# A minibinder series against an Mth938-like domain-containing protein

The starting design was a 65-residue minibinder that laid a strand and a helix against its target, an Mth938-like domain-containing protein from Pseudomonadota.

Target sequence: MKFSLEQVGGLTIRAYDTGQVTVVIPPWHPLRGVVNIEQDDEGNAEFNDSFIISREHLTADWVPQTYDELQPEHLTTLLAYEPELILLGTGAQLRFPNGETMARIQEAGVGLEVMDTAAACRTFNILVAEGRNVVAALMMI

Starting design: ELEELLEEAKTYGERFQVEAERLDNGYSEVTMNIITKSGEEVEDYALISEWLQIRLLKHFIKELQ

The predicted pose of the binder on its target:
Amino acid sequence: MKFSLEQVGGLTIRAYDTGQVTVVIPPWHPLRGVVNIEQDDEGNAEFNDSFIISREHLTADWVPQTYDELQPEHLTTLLAYEPELILLGTGAQLRFPNGETMARIQEAGVGLEVMDTAAACRTFNILVAEGRNVVAALMMI
Amino acid sequence: ELEELLEEAKTYGERFQVEAERLDNGYSEVTMNIITKSGEEVEDYALISEWLQIRLLKHFIKELQ
Repeated sequence: MKFSLEQVGGLTIRAYDTGQVTVVIPPWHPLRGVVNIEQDDEGNAEFNDSFIISREHLTADWVPQTYDELQPEHLTTLLAYEPELILLGTGAQLRFPNGETMARIQEAGVGLEVMDTAAACRTFNILVAEGRNVVAALMMI
Repeated sequence: ELEELLEEAKTYGERFQVEAERLDNGYSEVTMNIITKSGEEVEDYALISEWLQIRLLKHFIKELQ
């Protein structure tokens, strides 16, 4: 079996619990040691609010903090990342976007999977390990 | 393919329990309870497409083998 650089160099989710998600930034990742991303010596970055993660991107600049604040535009902005799939983590409880939101994403040729945030964290790691180009938009647990 | 994976999951008994309910919009509400070789119990709640169900089932069956 061959290792791919994408699997070795990608961001992953180390842990999650109520009010907190911890991301691991690998040693050779471009975001390791970047001063505007708070991280410890082991590359752990903790998030307490909504955030966006992919193999290459990590940002807290995502507007909706709760599902009730979610608007279609909040998901369509994620298309700029050119993902094959968007994972929406809806927080502690499972919620479903309305049909307009789902249709907009699907019309762009992008898959949309919706689950609570704990499930999204586990699913993100699974899909990244498979080499999928996935963007997860996670509301806090 | 999905039906075959669901049947294979049943062969693991209490170590892998899957409950899935298909909805009118093509999505399914799915609960998976998995006990891996590390002794951890993993509960995974998702409302997901058939495509993702297949990937998750393949992943967890591999973990149990």

All structures and changes in binding described here were predicted, not measured. Residues numbered 85 and above belong to the target, and lower numbers to the binder unless stated otherwise.

In the binder's third strand, L47 paired backbone to backbone with V114 and rested on F96, while D44 formed a salt bridge with R122. Y27, on the second strand, lay against M102 and hydrogen-bonded to the backbone of L112. The loop residue S49 hydrogen-bonded to E113. Along the second helix, W51 met L85, L127 and R132, and L52 met E113, T123 and L127. R55 paired with E130, and H59 leaned on I126.

## Step 1: L52→G/R55→E

Scoring of L52→G/R55→E placed it far below the start in predicted binding. No reliable bound arrangement emerged. Glycine removed the side chain that met T123 and L127, and glutamate put a negative charge where arginine had paired with E130. Either could have been responsible.

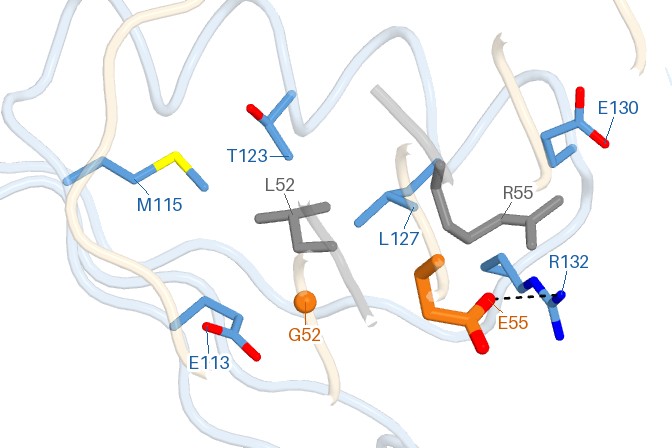
L52→G/R55→E near target E113, T123, L127 and E130, with old side chains gray, new ones orange and target residues blue. Dashes in these pictures mark polar contacts in a single prediction; the discussion ignores those that don't recur across predictions.

## Step 2: Y27→I/S49→R

Y27→I/S49→R was expected to weaken the complex greatly. The binder's position became uncertain. Isoleucine lacked the hydroxyl for tyrosine's hydrogen bond to L112, and arginine, although opposite in charge to E113, may have been too long to replace serine beside it.

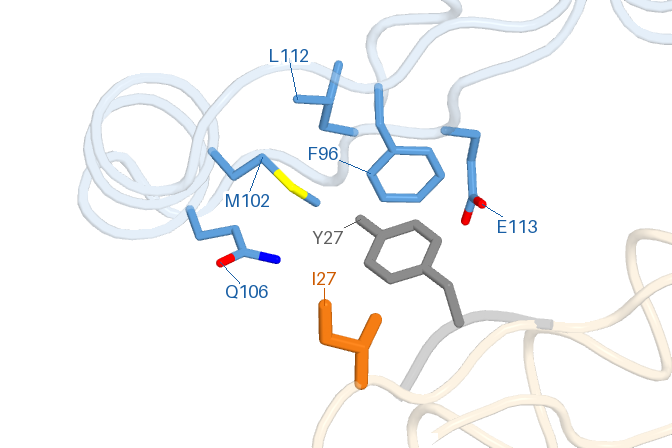
Y27→I laid onto the earlier design's pose, near target F96, M102 and L112.

## Step 3: Y27→W/Y45→L/L52→Q/F60→Y

Following Y27→W/Y45→L/L52→Q/F60→Y, modelled binding was severely impaired, with no dependable placement of the binder. Y45 in the third strand had only grazed the target, and F60 in the second helix had made no lasting contact. Suspicion therefore fell more on the larger ring at 27 and the polar amide at 52.

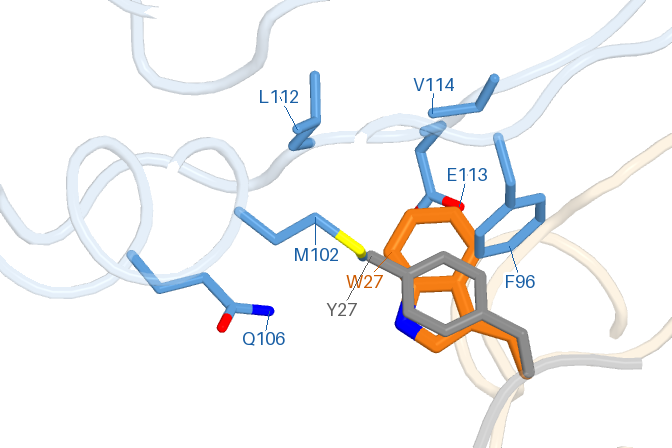
Y27→W superimposed on the earlier design's pose, with target F96, M102 and L112.

## Step 4: L52→P/R55→W

Prediction ranked L52→P/R55→W far below the starting design. It yielded no trustworthy complex. Proline, which lacks a backbone amide hydrogen, probably distorted the second helix, and tryptophan could not replace the salt bridge to E130.

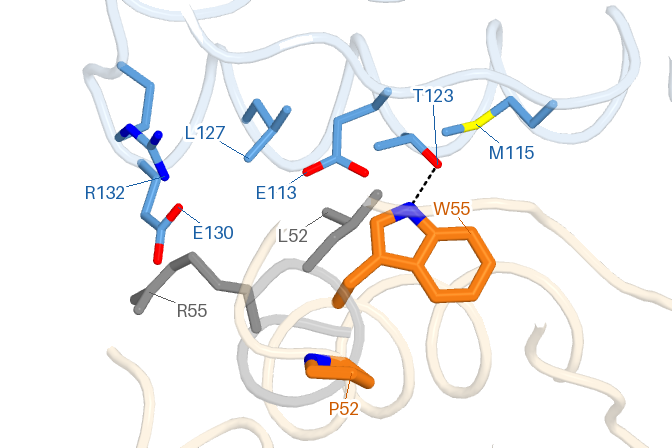
L52→P/R55→W beside target T123, L127, E130 and R132.

## Step 5: Y27→R/L52→Y

A much weaker complex was expected from Y27→R/L52→Y. No clear binding mode remained. Arginine brought a charge to the position beside nonpolar M102, while tyrosine may have been too bulky for leucine's place against T123 and L127.

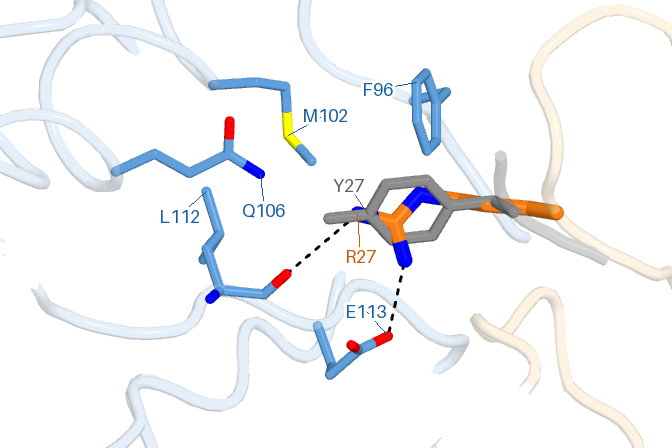
Y27→R with target F96, M102, Q106 and L112.

## Step 6: Y27→L/S49→Y/W51→P/H59→L

After Y27→L/S49→Y/W51→P/H59→L, computed binding fell sharply, and the binder could not be placed with confidence. The side chains that had hydrogen-bonded to L112 and E113 were both replaced, as was the broad ring covering L85 and L127, so no single cause could be assigned.

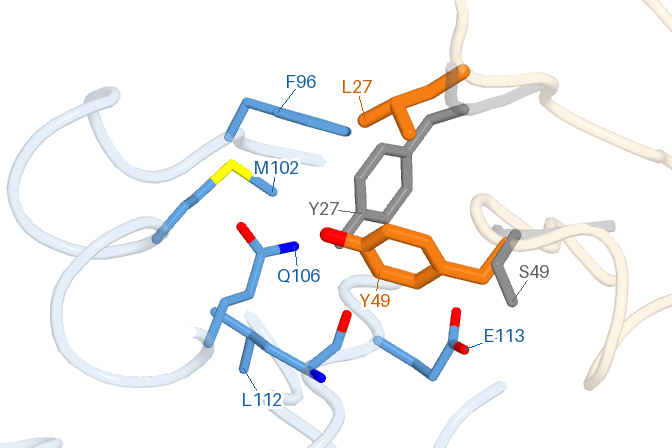
Y27→L/S49→Y laid onto the earlier design's pose, near target M102, L112 and E113.

## Step 7: Y27→M/W51→Q/L56→M/H59→M

The calculation put Y27→M/W51→Q/L56→M/H59→M far below the start, without a convincing bound structure. L56 in the second helix had only brushed T123 and I126. The other mutations traded rings that lay on the target for flexible chains, plausibly a poorer fit.

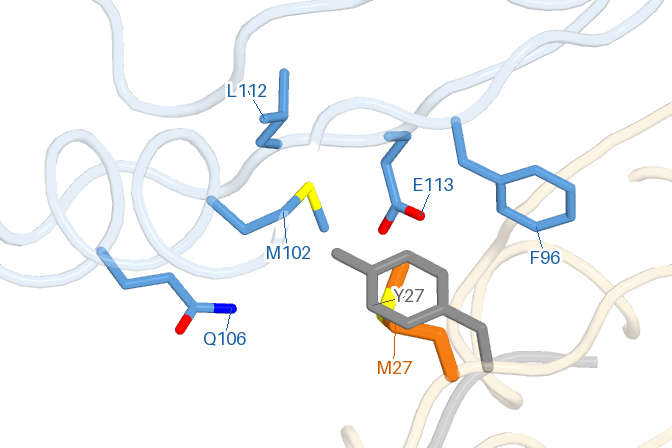
Y27→M beside target F96, M102 and L112.

## Step 8: A46→G/H59→S

A46→G/H59→S was expected to leave binding about unchanged, and the start remained the best design so far. Glycine, like alanine, only skimmed L94 and M115 from the third strand, and serine still met I126. E40 gained contact with the target's M1, and F60 with R122. Neither replaced side chain appeared essential.

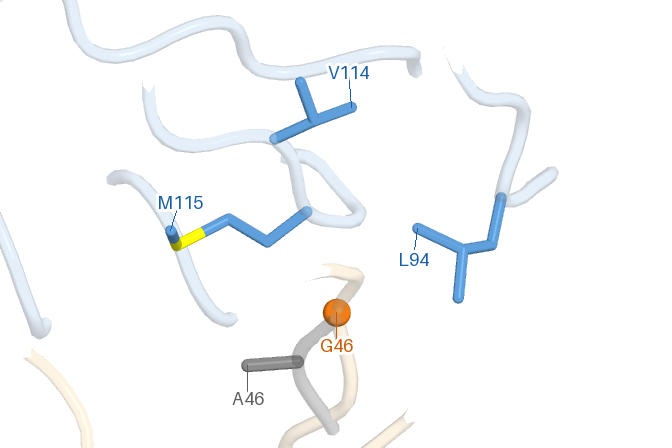
A46→G with target L94, V114 and M115.

## Step 9: Y45→K/L47→M

Following Y45→K/L47→M, predicted binding improved greatly, and this variant became the best design so far. M47 kept leucine's contact with F96 and its backbone bond to V114, while its longer, flexible side chain also settled against M102 and V114. Where Y45 had grazed M115, D116 and A119, K45 lay on L94 and formed backbone hydrogen bonds with D116. F60 also met R122. Fuller nonpolar packing and longer strand pairing were both plausible contributors.

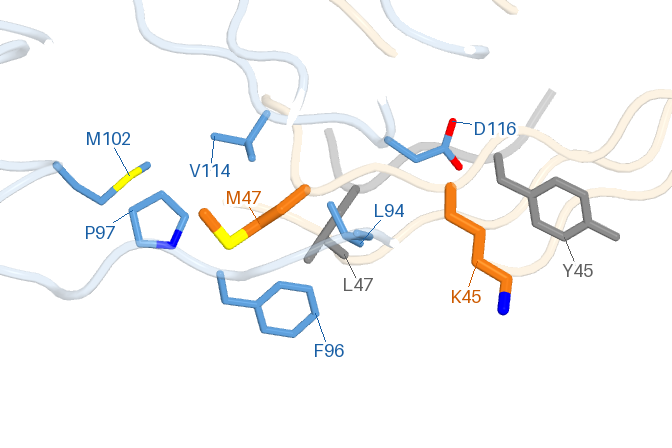
Y45→K/L47→M among target L94, F96, M102, V114 and D116.

## Step 10: L52→N/R55→F

Scoring placed L52→N/R55→F far below the best design so far in predicted binding. No reliable complex was obtained. Short, polar asparagine probably suited L127 poorly, and phenylalanine offered E130 neither a charge nor a hydrogen bond.

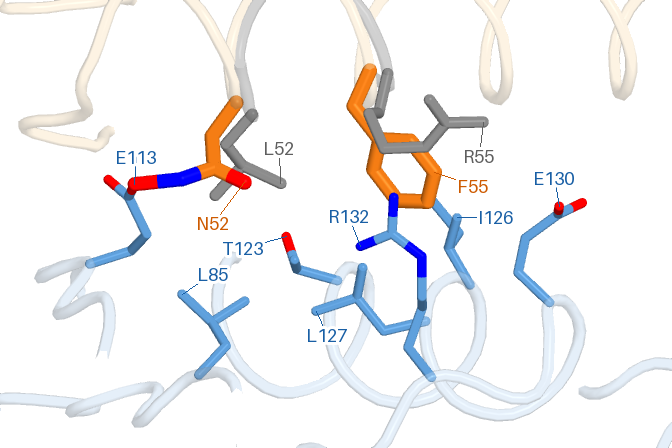
L52→N/R55→F near target E113, T123, L127 and E130.

## Step 11: A46→L/H59→I

A46→L/H59→I was expected to weaken the complex. A46 by now rested on M115, and leucine reached A119 as well. I59 kept the contact with I126, which F60 joined, but L56 left T123. The bulkier residue at 46 may have shifted the helix, although the contacts did not establish this.

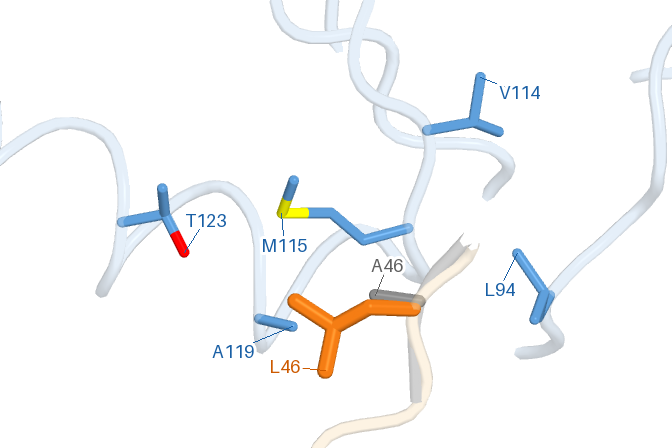
A46→L with target M115, A119 and T123.

## Step 12: M47→E/F60→Y

With M47→E/F60→Y, modelled binding was impaired. E47 retained F96 and the backbone bond but no longer packed against M102 or V114. Y60 only brushed R122, on which phenylalanine had rested, although E43 gained a backbone hydrogen bond to that arginine. A carboxylate in the nonpolar patch seemed the likelier cost.

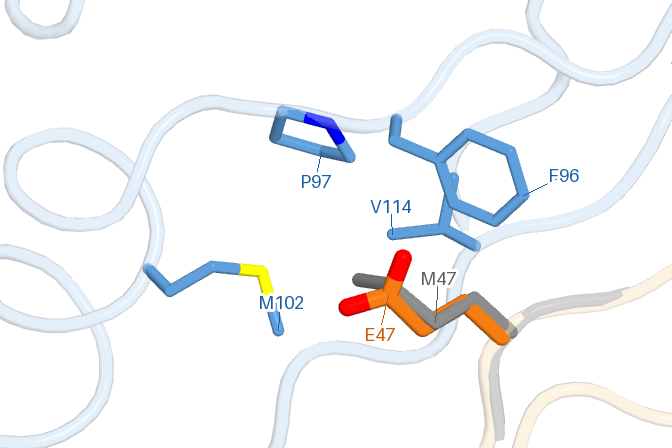
M47→E beside target F96, P97, M102 and V114.

## Step 13: V42→F/D44→I

Prediction ranked V42→F/D44→I above the best design so far, and both third-strand mutations were carried forward. F42 lay against R122, as valine had, with a broader face. I44 kept the contact with A119 and gave up aspartate's salt bridge to R122, but also removed a negative charge near D116. E40 took over the salt bridge and I48 met M115, while K45 lost a hydrogen bond to D116. Reduced repulsion and better packing may both have helped.

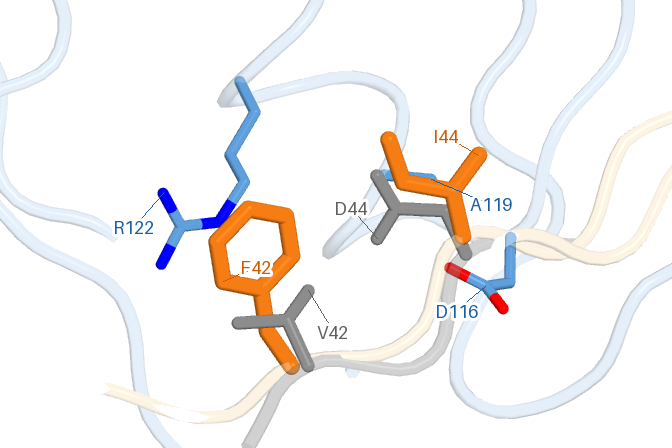
V42→F/D44→I with target D116, A119 and R122.

## Step 14: E29→V/T36→D/A46→G/F60→Y

E29→V/T36→D/A46→G/F60→Y was expected to strengthen the complex, and it became the best design so far. On the second strand, V29 reached F96 where glutamate had made no stable contact, while position 36 stayed out of the interface. G46 loosened the contact with M115, Y60 settled on I126, which F60 had only grazed, and I44 added R122. Nonpolar cover for F96 was a reasonable explanation, but no mutation was isolated.

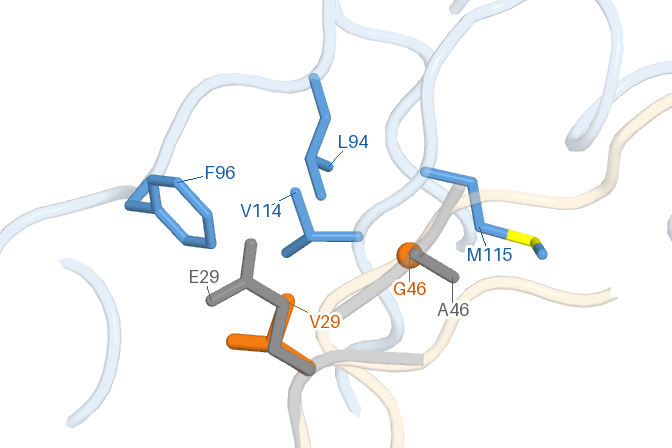
E29→V/A46→G near target L94, F96, V114 and M115.

## Step 15: E43→K/L52→D

Following E43→K/L52→D, computed binding deteriorated severely. Position 43 in the third strand merely skimmed A119 before and after. D52 gained a salt bridge to R132 but lost leucine's packing on T123 and L127 and sat near the like-charged E113. W51 also came away from L85 and L127, suggesting that the new charge had disrupted the helix's nonpolar contact.

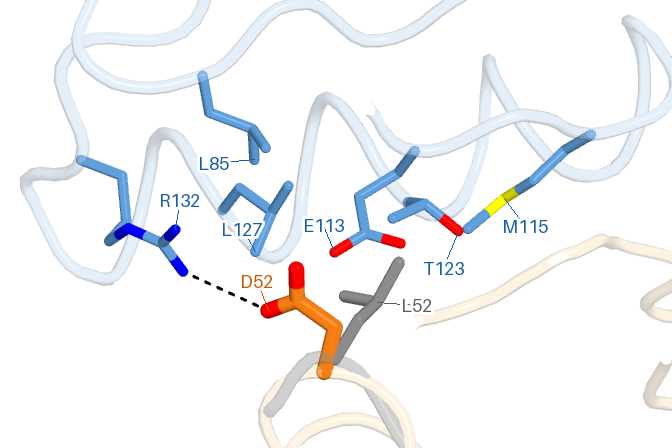
L52→D among target E113, T123, L127 and R132.

## Step 16: M47→Y/R55→N

The calculation put M47→Y/R55→N about level with the best design so far, and it was not kept. Y47 preserved methionine's contacts and added P97. N55 replaced the salt bridge to E130 with a hydrogen bond and removed a positive charge near R132. Elsewhere, I48 left M115 and L56 left T123. Gains and losses may have cancelled.

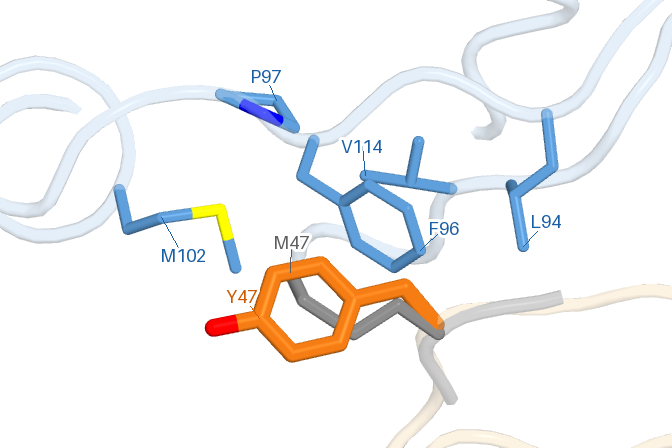
M47→Y with target F96, P97, M102 and V114.

## Step 17: M47→V/Y60→R

A weaker complex was expected from M47→V/Y60→R. Valine kept the backbone bond and touched L94 and F96, but lost the packing on M102 and V114. R60 gave up I126 and brought a positive charge near R122, while W51 lost L85. Both shorter reach and repulsion could have contributed.

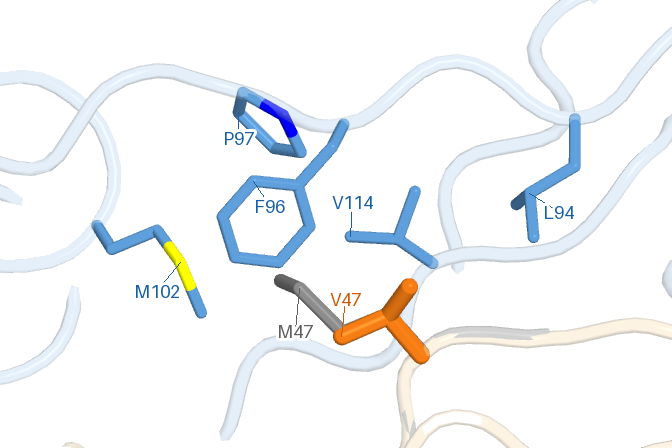
M47→V beside target L94, F96, M102 and V114.

## Step 18: I44→V/Y60→F

After I44→V/Y60→F, predicted binding was essentially unchanged, and the mutations were not retained. V44 held A119 but lost R122, whereas F60 kept I126 and gained R122. E40 met the target's M1, and L56 left T123. These conservative exchanges seemed mainly to redistribute packing.

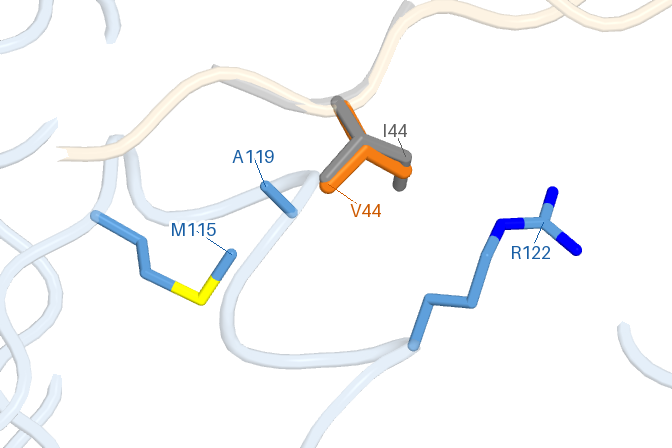
I44→V with target M115, A119 and R122.

## The resulting design

The best design overall came from step 14 and ranked far above the start in predicted binding, with a confidently modelled interface. It carried E29→V/T36→D/V42→F/D44→I/Y45→K/A46→G/L47→M/F60→Y.

Final design: ELEELLEEAKTYGERFQVEAERLDNGYSVVTMNIIDKSGEEFEIKGMISEWLQIRLLKHYIKELQ

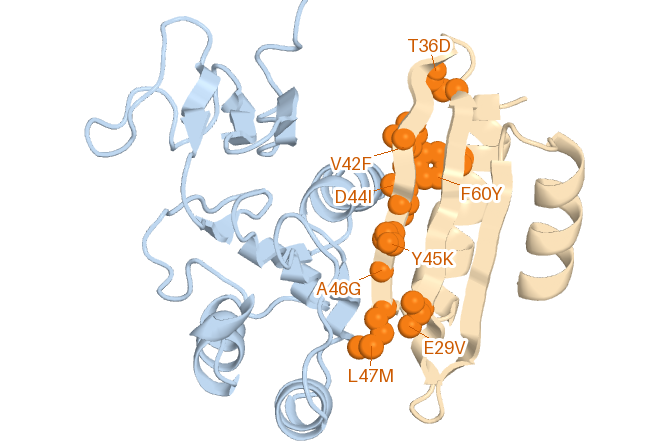
The whole final complex, with the target pale blue, the binder pale orange and side chains that differ from the start as orange spheres.

## What the target wanted from a binder

The predictions favored a strand paired through its backbone at 45 and 47 with the target's D116 and V114. They favored a long, uncharged side chain at 47, methionine or possibly tyrosine, spanning F96, M102 and V114, with V29 also covering F96. Variants with valine or glutamate at 47 fared worse. Near A119 and R122, the preferred arrangement had nonpolar residues at 42 and 44, no acid beside D116, and a salt bridge from E40.

On the helix, the predictions favored W51 and L52 against L127, a polar partner for E130 at 55, and phenylalanine or tyrosine rather than arginine at 60. Position 46 tolerated alanine or glycine, whereas the leucine variant ranked lower. Every variant that replaced Y27, S49, W51 or L52 ranked far lower, although always alongside other mutations. The predictions thus favored preserving the hydrogen bonds from Y27 and S49, and keeping charged, polar or helix-breaking residues out of positions 51 and 52.